The target is a fimbrial subunit from Enterobacteriaceae: MNRMMLTISTILCIFFTSITRADNLSFHGTLVTPPSCTISNGTTIEVSFGKINPDKIDGVNYLTDVPWDLTCDSSTSSEPFEFKLTYLGIRSSYSTDTIATNINNLGIKLQQNGQIFRPGTFITITQNALPVLKAVPVKRPGKILTEGSFNAWATLQVDYQ

The starting nanobody, numbered sequentially along its chain: DVQLVESGGGLVQPGGSLRLSCAASGRTFSIKIYGWFRQAPGKEREFIGAIVVSSGIPYYALSEYGRFTISRDNSKNTLYLQMNSLRPEDTAVYYCAAGRGYYMGYEEDFDYWGQGTLVTVSS

Co-folded model of the target and the binder:
Amino acid sequence: MNRMMLTISTILCIFFTSITRADNLSFHGTLVTPPSCTISNGTTIEVSFGKINPDKIDGVNYLTDVPWDLTCDSSTSSEPFEFKLTYLGIRSSYSTDTIATNINNLGIKLQQNGQIFRPGTFITITQNALPVLKAVPVKRPGKILTEGSFNAWATLQVDYQ
Amino acid sequence: DVQLVESGGGLVQPGGSLRLSCAASGRTFSIKIYGWFRQAPGKEREFIGAIVVSSGIPYYALSEYGRFTISRDNSKNTLYLQMNSLRPEDTAVYYCAAGRGYYMGYEEDFDYWGQGTLVTVSS
């Protein structure tokens, strides 16, 4: 009598076909190669303050443009890439706001869009919205500057985030 | 924590060369900058220069005269100071330092320090 074995098998198939509803997971994304960028075509950005009066150095006078640029190759993404722009240099002994020059008590302050850009810090930028950079000489309060030529060195470093 | 161990110090004649090493170990992934300092007898600790980990770009104190070169081997996590044309006034204890930020130039800019290695330059 094999009819009961057939009916049990049929009932089991019906139970397996009707029960389950699951929420599917979908994973998606886009693999992109970020653009390769260089600052000012790899050349030194020369900033000259010219001849300046030590008595007029106050962190406002002699504000000078820093004519930097960022050149990037093409990207496969339509979305803008974010970069970290880091400002590097040896800071003044008396302040974190300025980089040191060869003249005691004379430092250089960098500004990004009118705001201080401290050495050792970074800002987030996009290739379509570069900050305006300006530099200004700054005297240590209460100190006298020695006359002479001055220089300072710094690096702008760009990294993809 | 980060541990720094200097080596390669010793006695050298004037005009000679010496290469110092600094082995870094521990939680070094947070380190942005390595630096070299020295302290001559009776003087304050003096900044020699630093190297930025991400770029490999060295920075030297403005008083430096080009006799010293800073480099780093990323694969060995080792910082180097190549000293050429050594003079008696270079006699000092040389220190390796590491910083978690990008500030440089002064002792307070660095978070971790080695024990130092003595360099003596004399006839």

All structures and binding effects described here are computed, not measured.

The V52T/M104E variant is predicted to bind far less tightly than its parent, the starting nanobody. In the parent, V52 in CDR2 rests against target L88, while M104 in CDR3 lies on target G89 and I90 and forms a backbone hydrogen bond with target R91. The variant cannot be placed reliably on the target. Bringing a hydroxyl and a charge to these nonpolar contacts may be costly, though either replacement could be responsible.

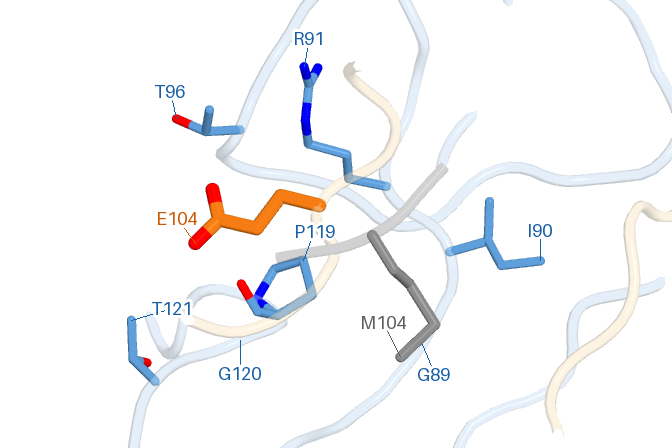
M104E overlaid on the parent's pose near target G89, I90 and R91, with the old side chain gray, the new one orange and target residues blue. Here and below, any dashes link polar atoms that lie close in one sampled model; only those that persist from model to model count as bonds in the text.

In terms of predicted binding, S55T is neither a gain nor a loss. The CDR2 serine hydrogen-bonds to target Q157, whereas threonine simply sits against it. Elsewhere, binder Y59 picks up target I90 and binder L62 reaches target N102. The hydrogen bond seems dispensable, or its loss is offset. The parent keeps S55.

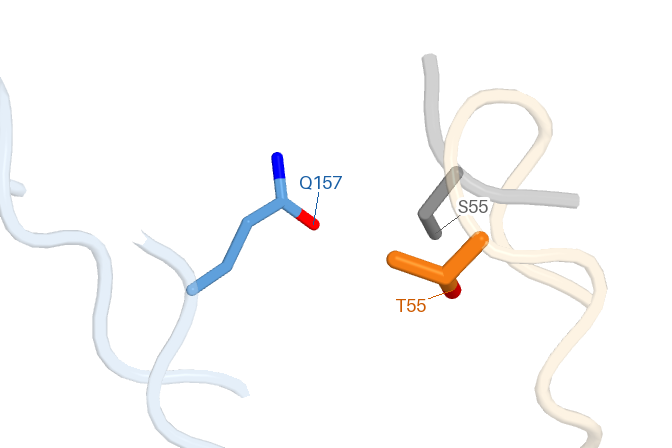
S55T beside target Q157.

E108Q is a probable wash for modelled binding. In CDR3, E108 forms a salt bridge with target R91, which the neutral glutamine only grazes, and binder Y103 gains contact with target T121. The bridge may add little because binder D109 also pairs with R91. The parent is unchanged.

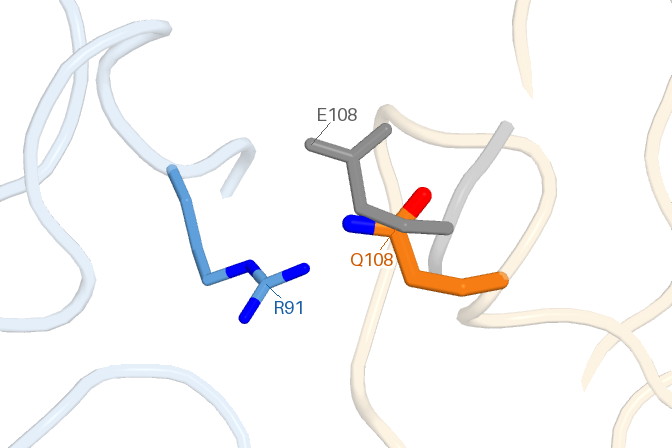
E108Q beside target R91.

The bottom line on S54N/Y106R is improved predicted binding. In CDR2, S54 hydrogen-bonds to target Q157, while N54 only brushes Q157 and D159. In CDR3, Y106 lies along target R91, S92 and S93 and hydrogen-bonds to that loop's backbone, while R106 puts a positive charge near the positive R91. The binder also loses the S55 hydrogen bond and the E108 salt bridge.

In exchange, binder Y59, L62 and Y103 gain contact with target I90, N102 and R91, respectively. The Y59 and L62 contacts also appear with S55T, to no benefit, so the contacts do not readily explain the gain. Both replacements pass into the new parent.

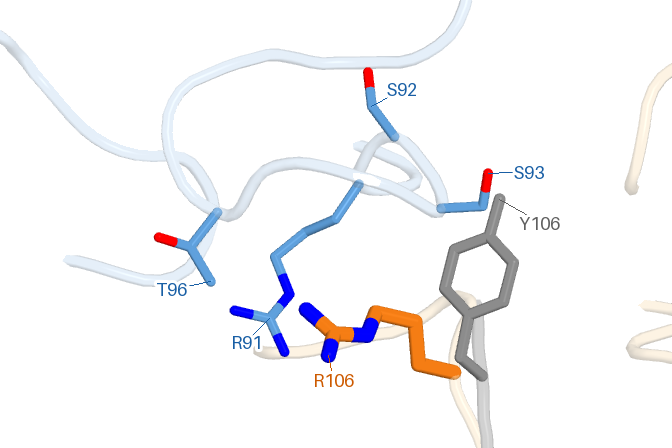
Y106R near target R91, S92, S93 and T96.

The Y59Q/R106E variant is expected to bind less tightly than this new parent. The Y59 ring in CDR2 covers target L88, I90 and T155. Glutamine retains the I90 contact and the hydrogen bond to T155, but gives up the remaining packing. E106 removes the like-charge pairing and settles against target R91 and S93, and the E108 salt bridge returns. Binder Y103 trades target R91 for T96 and P119. Losing the ring may outweigh the better charge match, but E106 could itself be unfavorable. Neither replacement is kept.

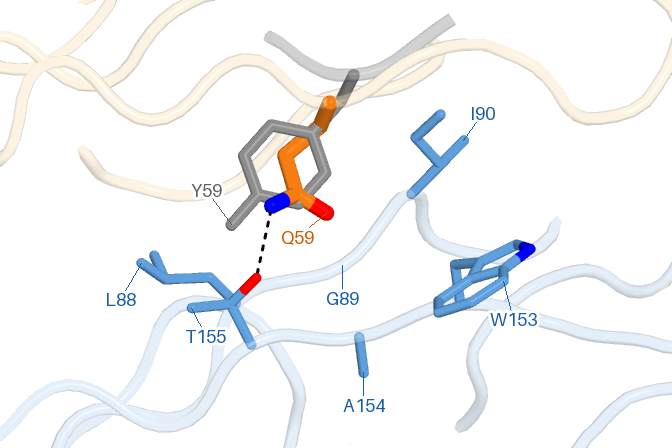
Y59Q among target L88, I90, W153 and T155.

For computed binding, V52D is a large step backward. Valine now makes only glancing contact with target L88 and Q157, yet with aspartate no dependable complex emerges. A carboxylate beside a leucine probably sheds water without finding a good partner, or it may disturb CDR2 itself. A light contact is therefore no guarantee that a position is free to change.

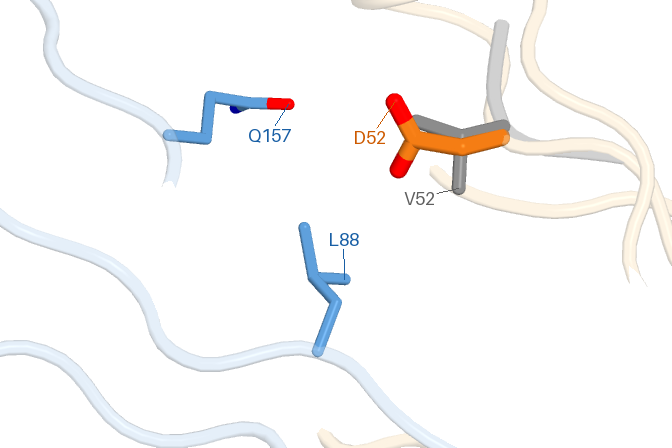
V52D overlaid on the parent's pose near target L88 and Q157.

I33W/V52N is predicted to impair binding severely. I33 in CDR1 has no persistent target contact, V52 borders target L88, and the variant's placement is too uncertain to give new contacts. Asparagine could repeat the problem of a polar group at position 52, while the bulky tryptophan could crowd neighboring loops. The parent stands.

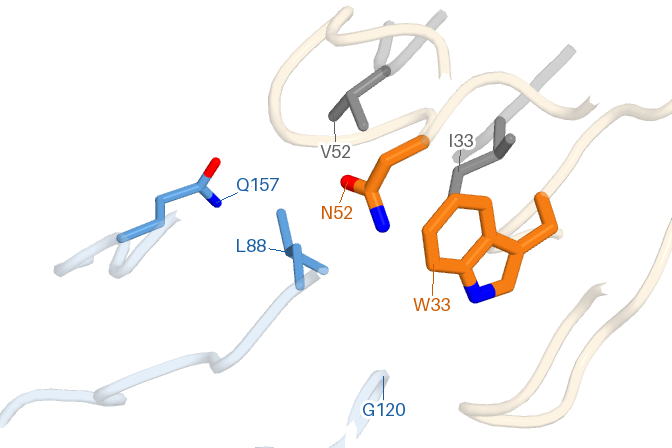
I33W and V52N with target L88, G120 and Q157.

For Y103L/R106I, the verdict is much poorer predicted binding. In the parent's CDR3, Y103 leans on target R91 and G120, with R106 close to R91. The variant has no trustworthy binding geometry. A flat aromatic ring suits both an arginine side chain and the exposed backbone of a glycine, and branched leucine may fit them poorly, although R106I could share the blame. Both replacements are dropped.

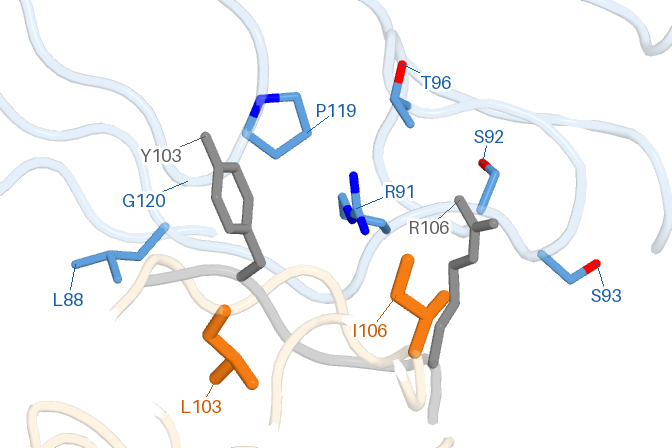
Y103L and R106I overlaid on the parent's pose near target R91, S93, P119 and G120.

The I33F/Y103W variant is modelled as binding far more weakly than the parent. It enlarges both a CDR1 residue that lacks a stable target contact and the ring that meets target R91 and G120, and no convincing complex results. Either site may lack room for the extra bulk, so keeping position 103 aromatic does not ensure a fit.

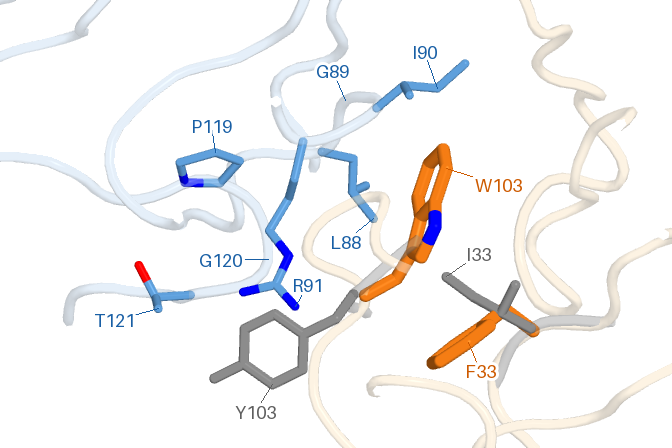
I33F and Y103W overlaid on the parent's pose near target L88, R91 and G120.

In predicted binding, Y102F/M104Y is a major setback. Y102 in CDR3 sits against target T86, L88 and G120 and, in this parent, hydrogen-bonds to Q157. Phenylalanine lacks its hydroxyl, while tyrosine at 104 puts a rigid ring where flexible methionine follows target G89 and I90. With no reliable structure for the variant, a lost bond and a clash are both plausible. The parent is retained.

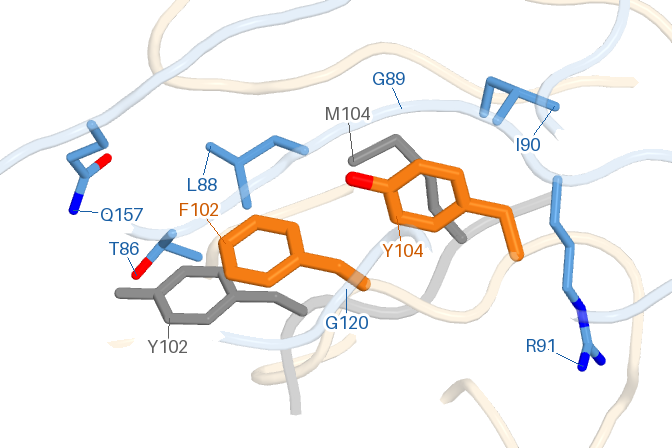
Y102F and M104Y with target T86, L88, G89, I90 and Q157.

R100T/R106Y comes out as an impairment of computed binding. Position 100 in CDR3 makes no lasting target contact as either arginine or threonine. The restored Y106 again lies along target R91, S92 and S93 and hydrogen-bonds to the S93 backbone. The E108 salt bridge returns, and binder Y103 adds target T96. These richer contacts do not explain the loss. Either arginine might help through loop shape or overall charge, and both stay in the parent.

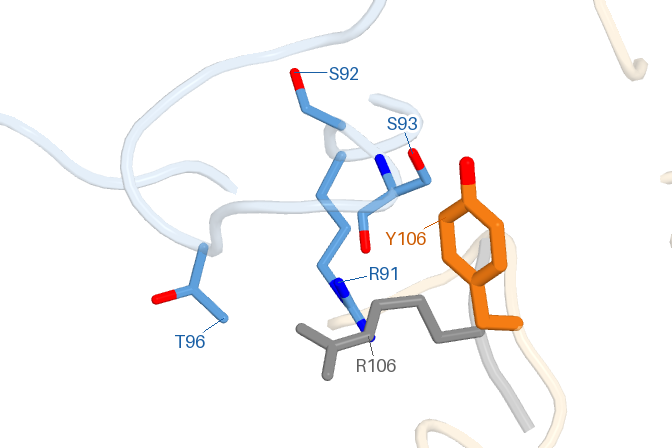
R106Y near target R91, S92, S93 and T96.

The bottom line on Y103N is far poorer predicted binding. The ring that meets target R91 and G120 gives way to a short polar amide, and the nanobody can no longer be positioned with confidence. Because this replacement comes alone, it shows that Y103 itself matters in the model, probably through the broad surface it offers.

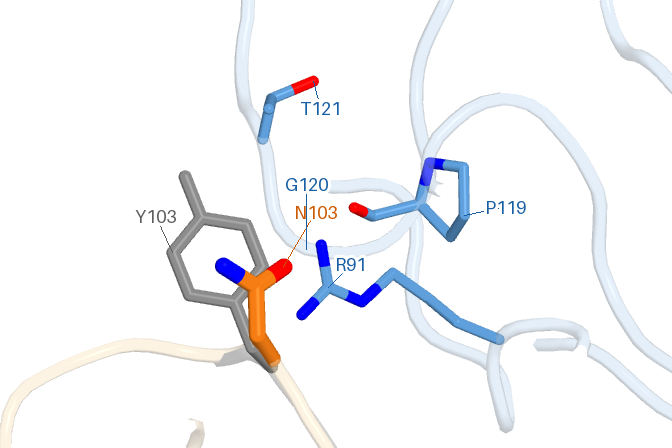
Y103N with target R91, P119, G120 and T121.

The Y59T/Y102T variant is expected to bind much less tightly than the parent. Both tyrosines touch target L88, with Y59 extending to I90 and T155, and Y102 to T86 and G120. The variant yields no credible bound arrangement. Threonine keeps a hydroxyl but is probably too short to cover these strand surfaces, although the cost at each position cannot be separated.

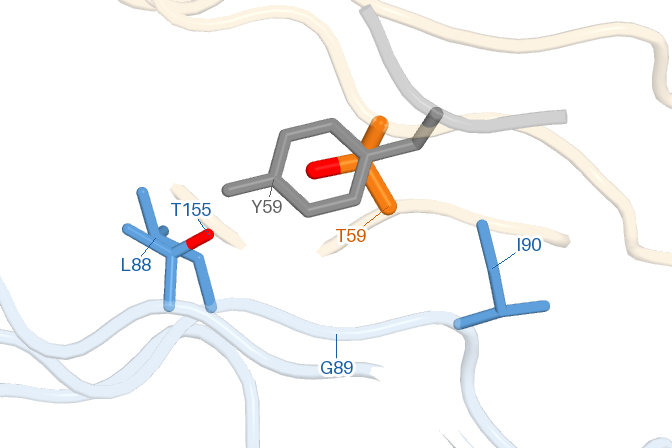
Y59T with target L88, G89, I90 and T155.

In terms of modelled binding, Y103H/M104L falls far behind the parent. Histidine offers target R91 and G120 a smaller, more polar ring, and leucine brings a branched side chain to G89 and I90. The new contacts cannot be established. Even these conservative replacements are not tolerated together, which suggests that this part of CDR3 depends on exact shape.

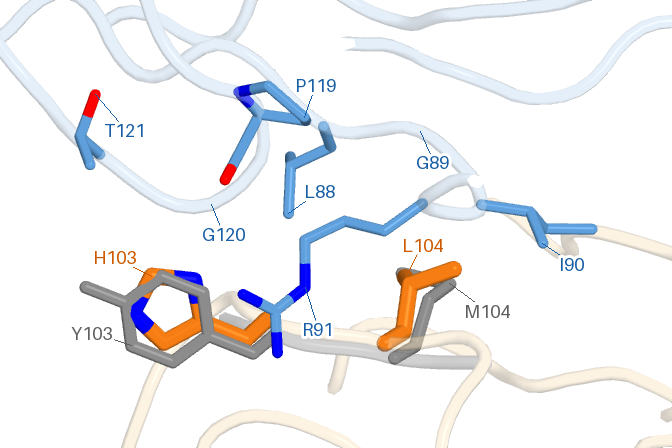
Y103H and M104L with target G89, I90, R91 and G120.

I33V is a predicted improvement on the target. Neither isoleucine nor valine holds a steady contact from this CDR1 position, so direct contacts do not account for the gain. Trimming one carbon while staying hydrophobic and branched may let the neighboring loops settle better. The replacement is kept.

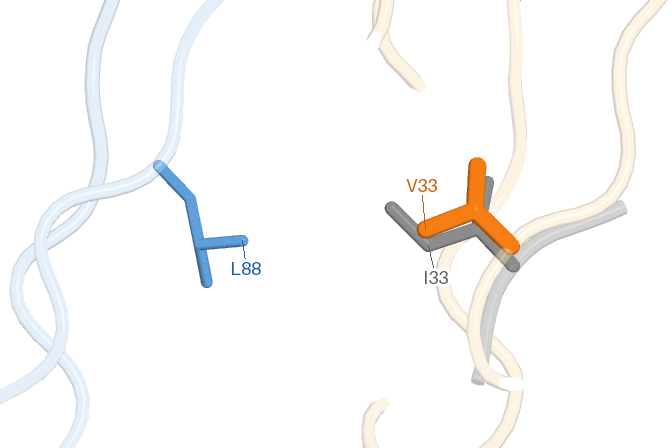
I33V near target L88.

The best design overall is I33V/S54N/Y106R: DVQLVESGGGLVQPGGSLRLSCAASGRTFSIKVYGWFRQAPGKEREFIGAIVVNSGIPYYALSEYGRFTISRDNSKNTLYLQMNSLRPEDTAVYYCAAGRGYYMGREEDFDYWGQGTLVTVSS

It is predicted to bind far better than the starting nanobody, with moderate confidence in the modelled interface.

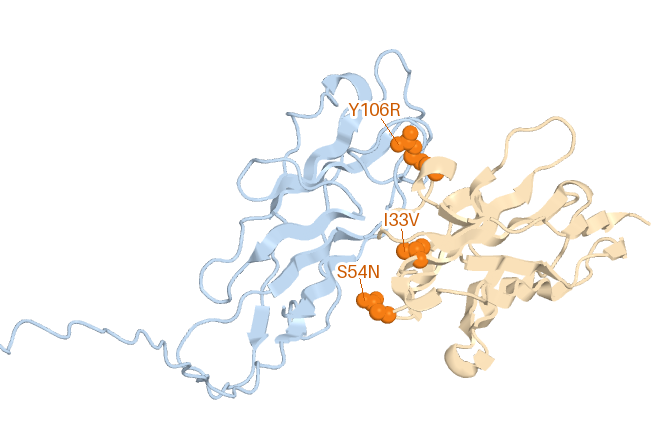
The final complex, with the target pale blue, the binder pale orange and the side chains of I33V, S54N and Y106R as orange spheres.

The predictions favor a binder that covers the target's L88, G89, I90 and G120 patch with aromatic and nonpolar side chains. Binder Y59 spans target L88 to I90, W153 and T155, Y102 covers T86, L88 and G120, and Y103 meets R91 and G120. Of these tyrosines, only Y103 is tested alone. Flexible M104 follows target G89 and I90 while its backbone bonds to R91. Framework F47 adds contact with target I90, L62 with T101 and N102, and binder D109 pairs with R91, though none of these is varied.

Around this core, the predictions favor valine at binder positions 33 and 52, and N54 together with R106, despite the arginine's apparent charge mismatch. The S55 hydrogen bond and the E108 salt bridge appear optional. The clearest things to avoid are a negative charge at 52 and a small polar residue at 103. Paired replacements also caution against bulky rings at 33, other polar residues at 52, shortening Y59 or Y102, and exchanging M104.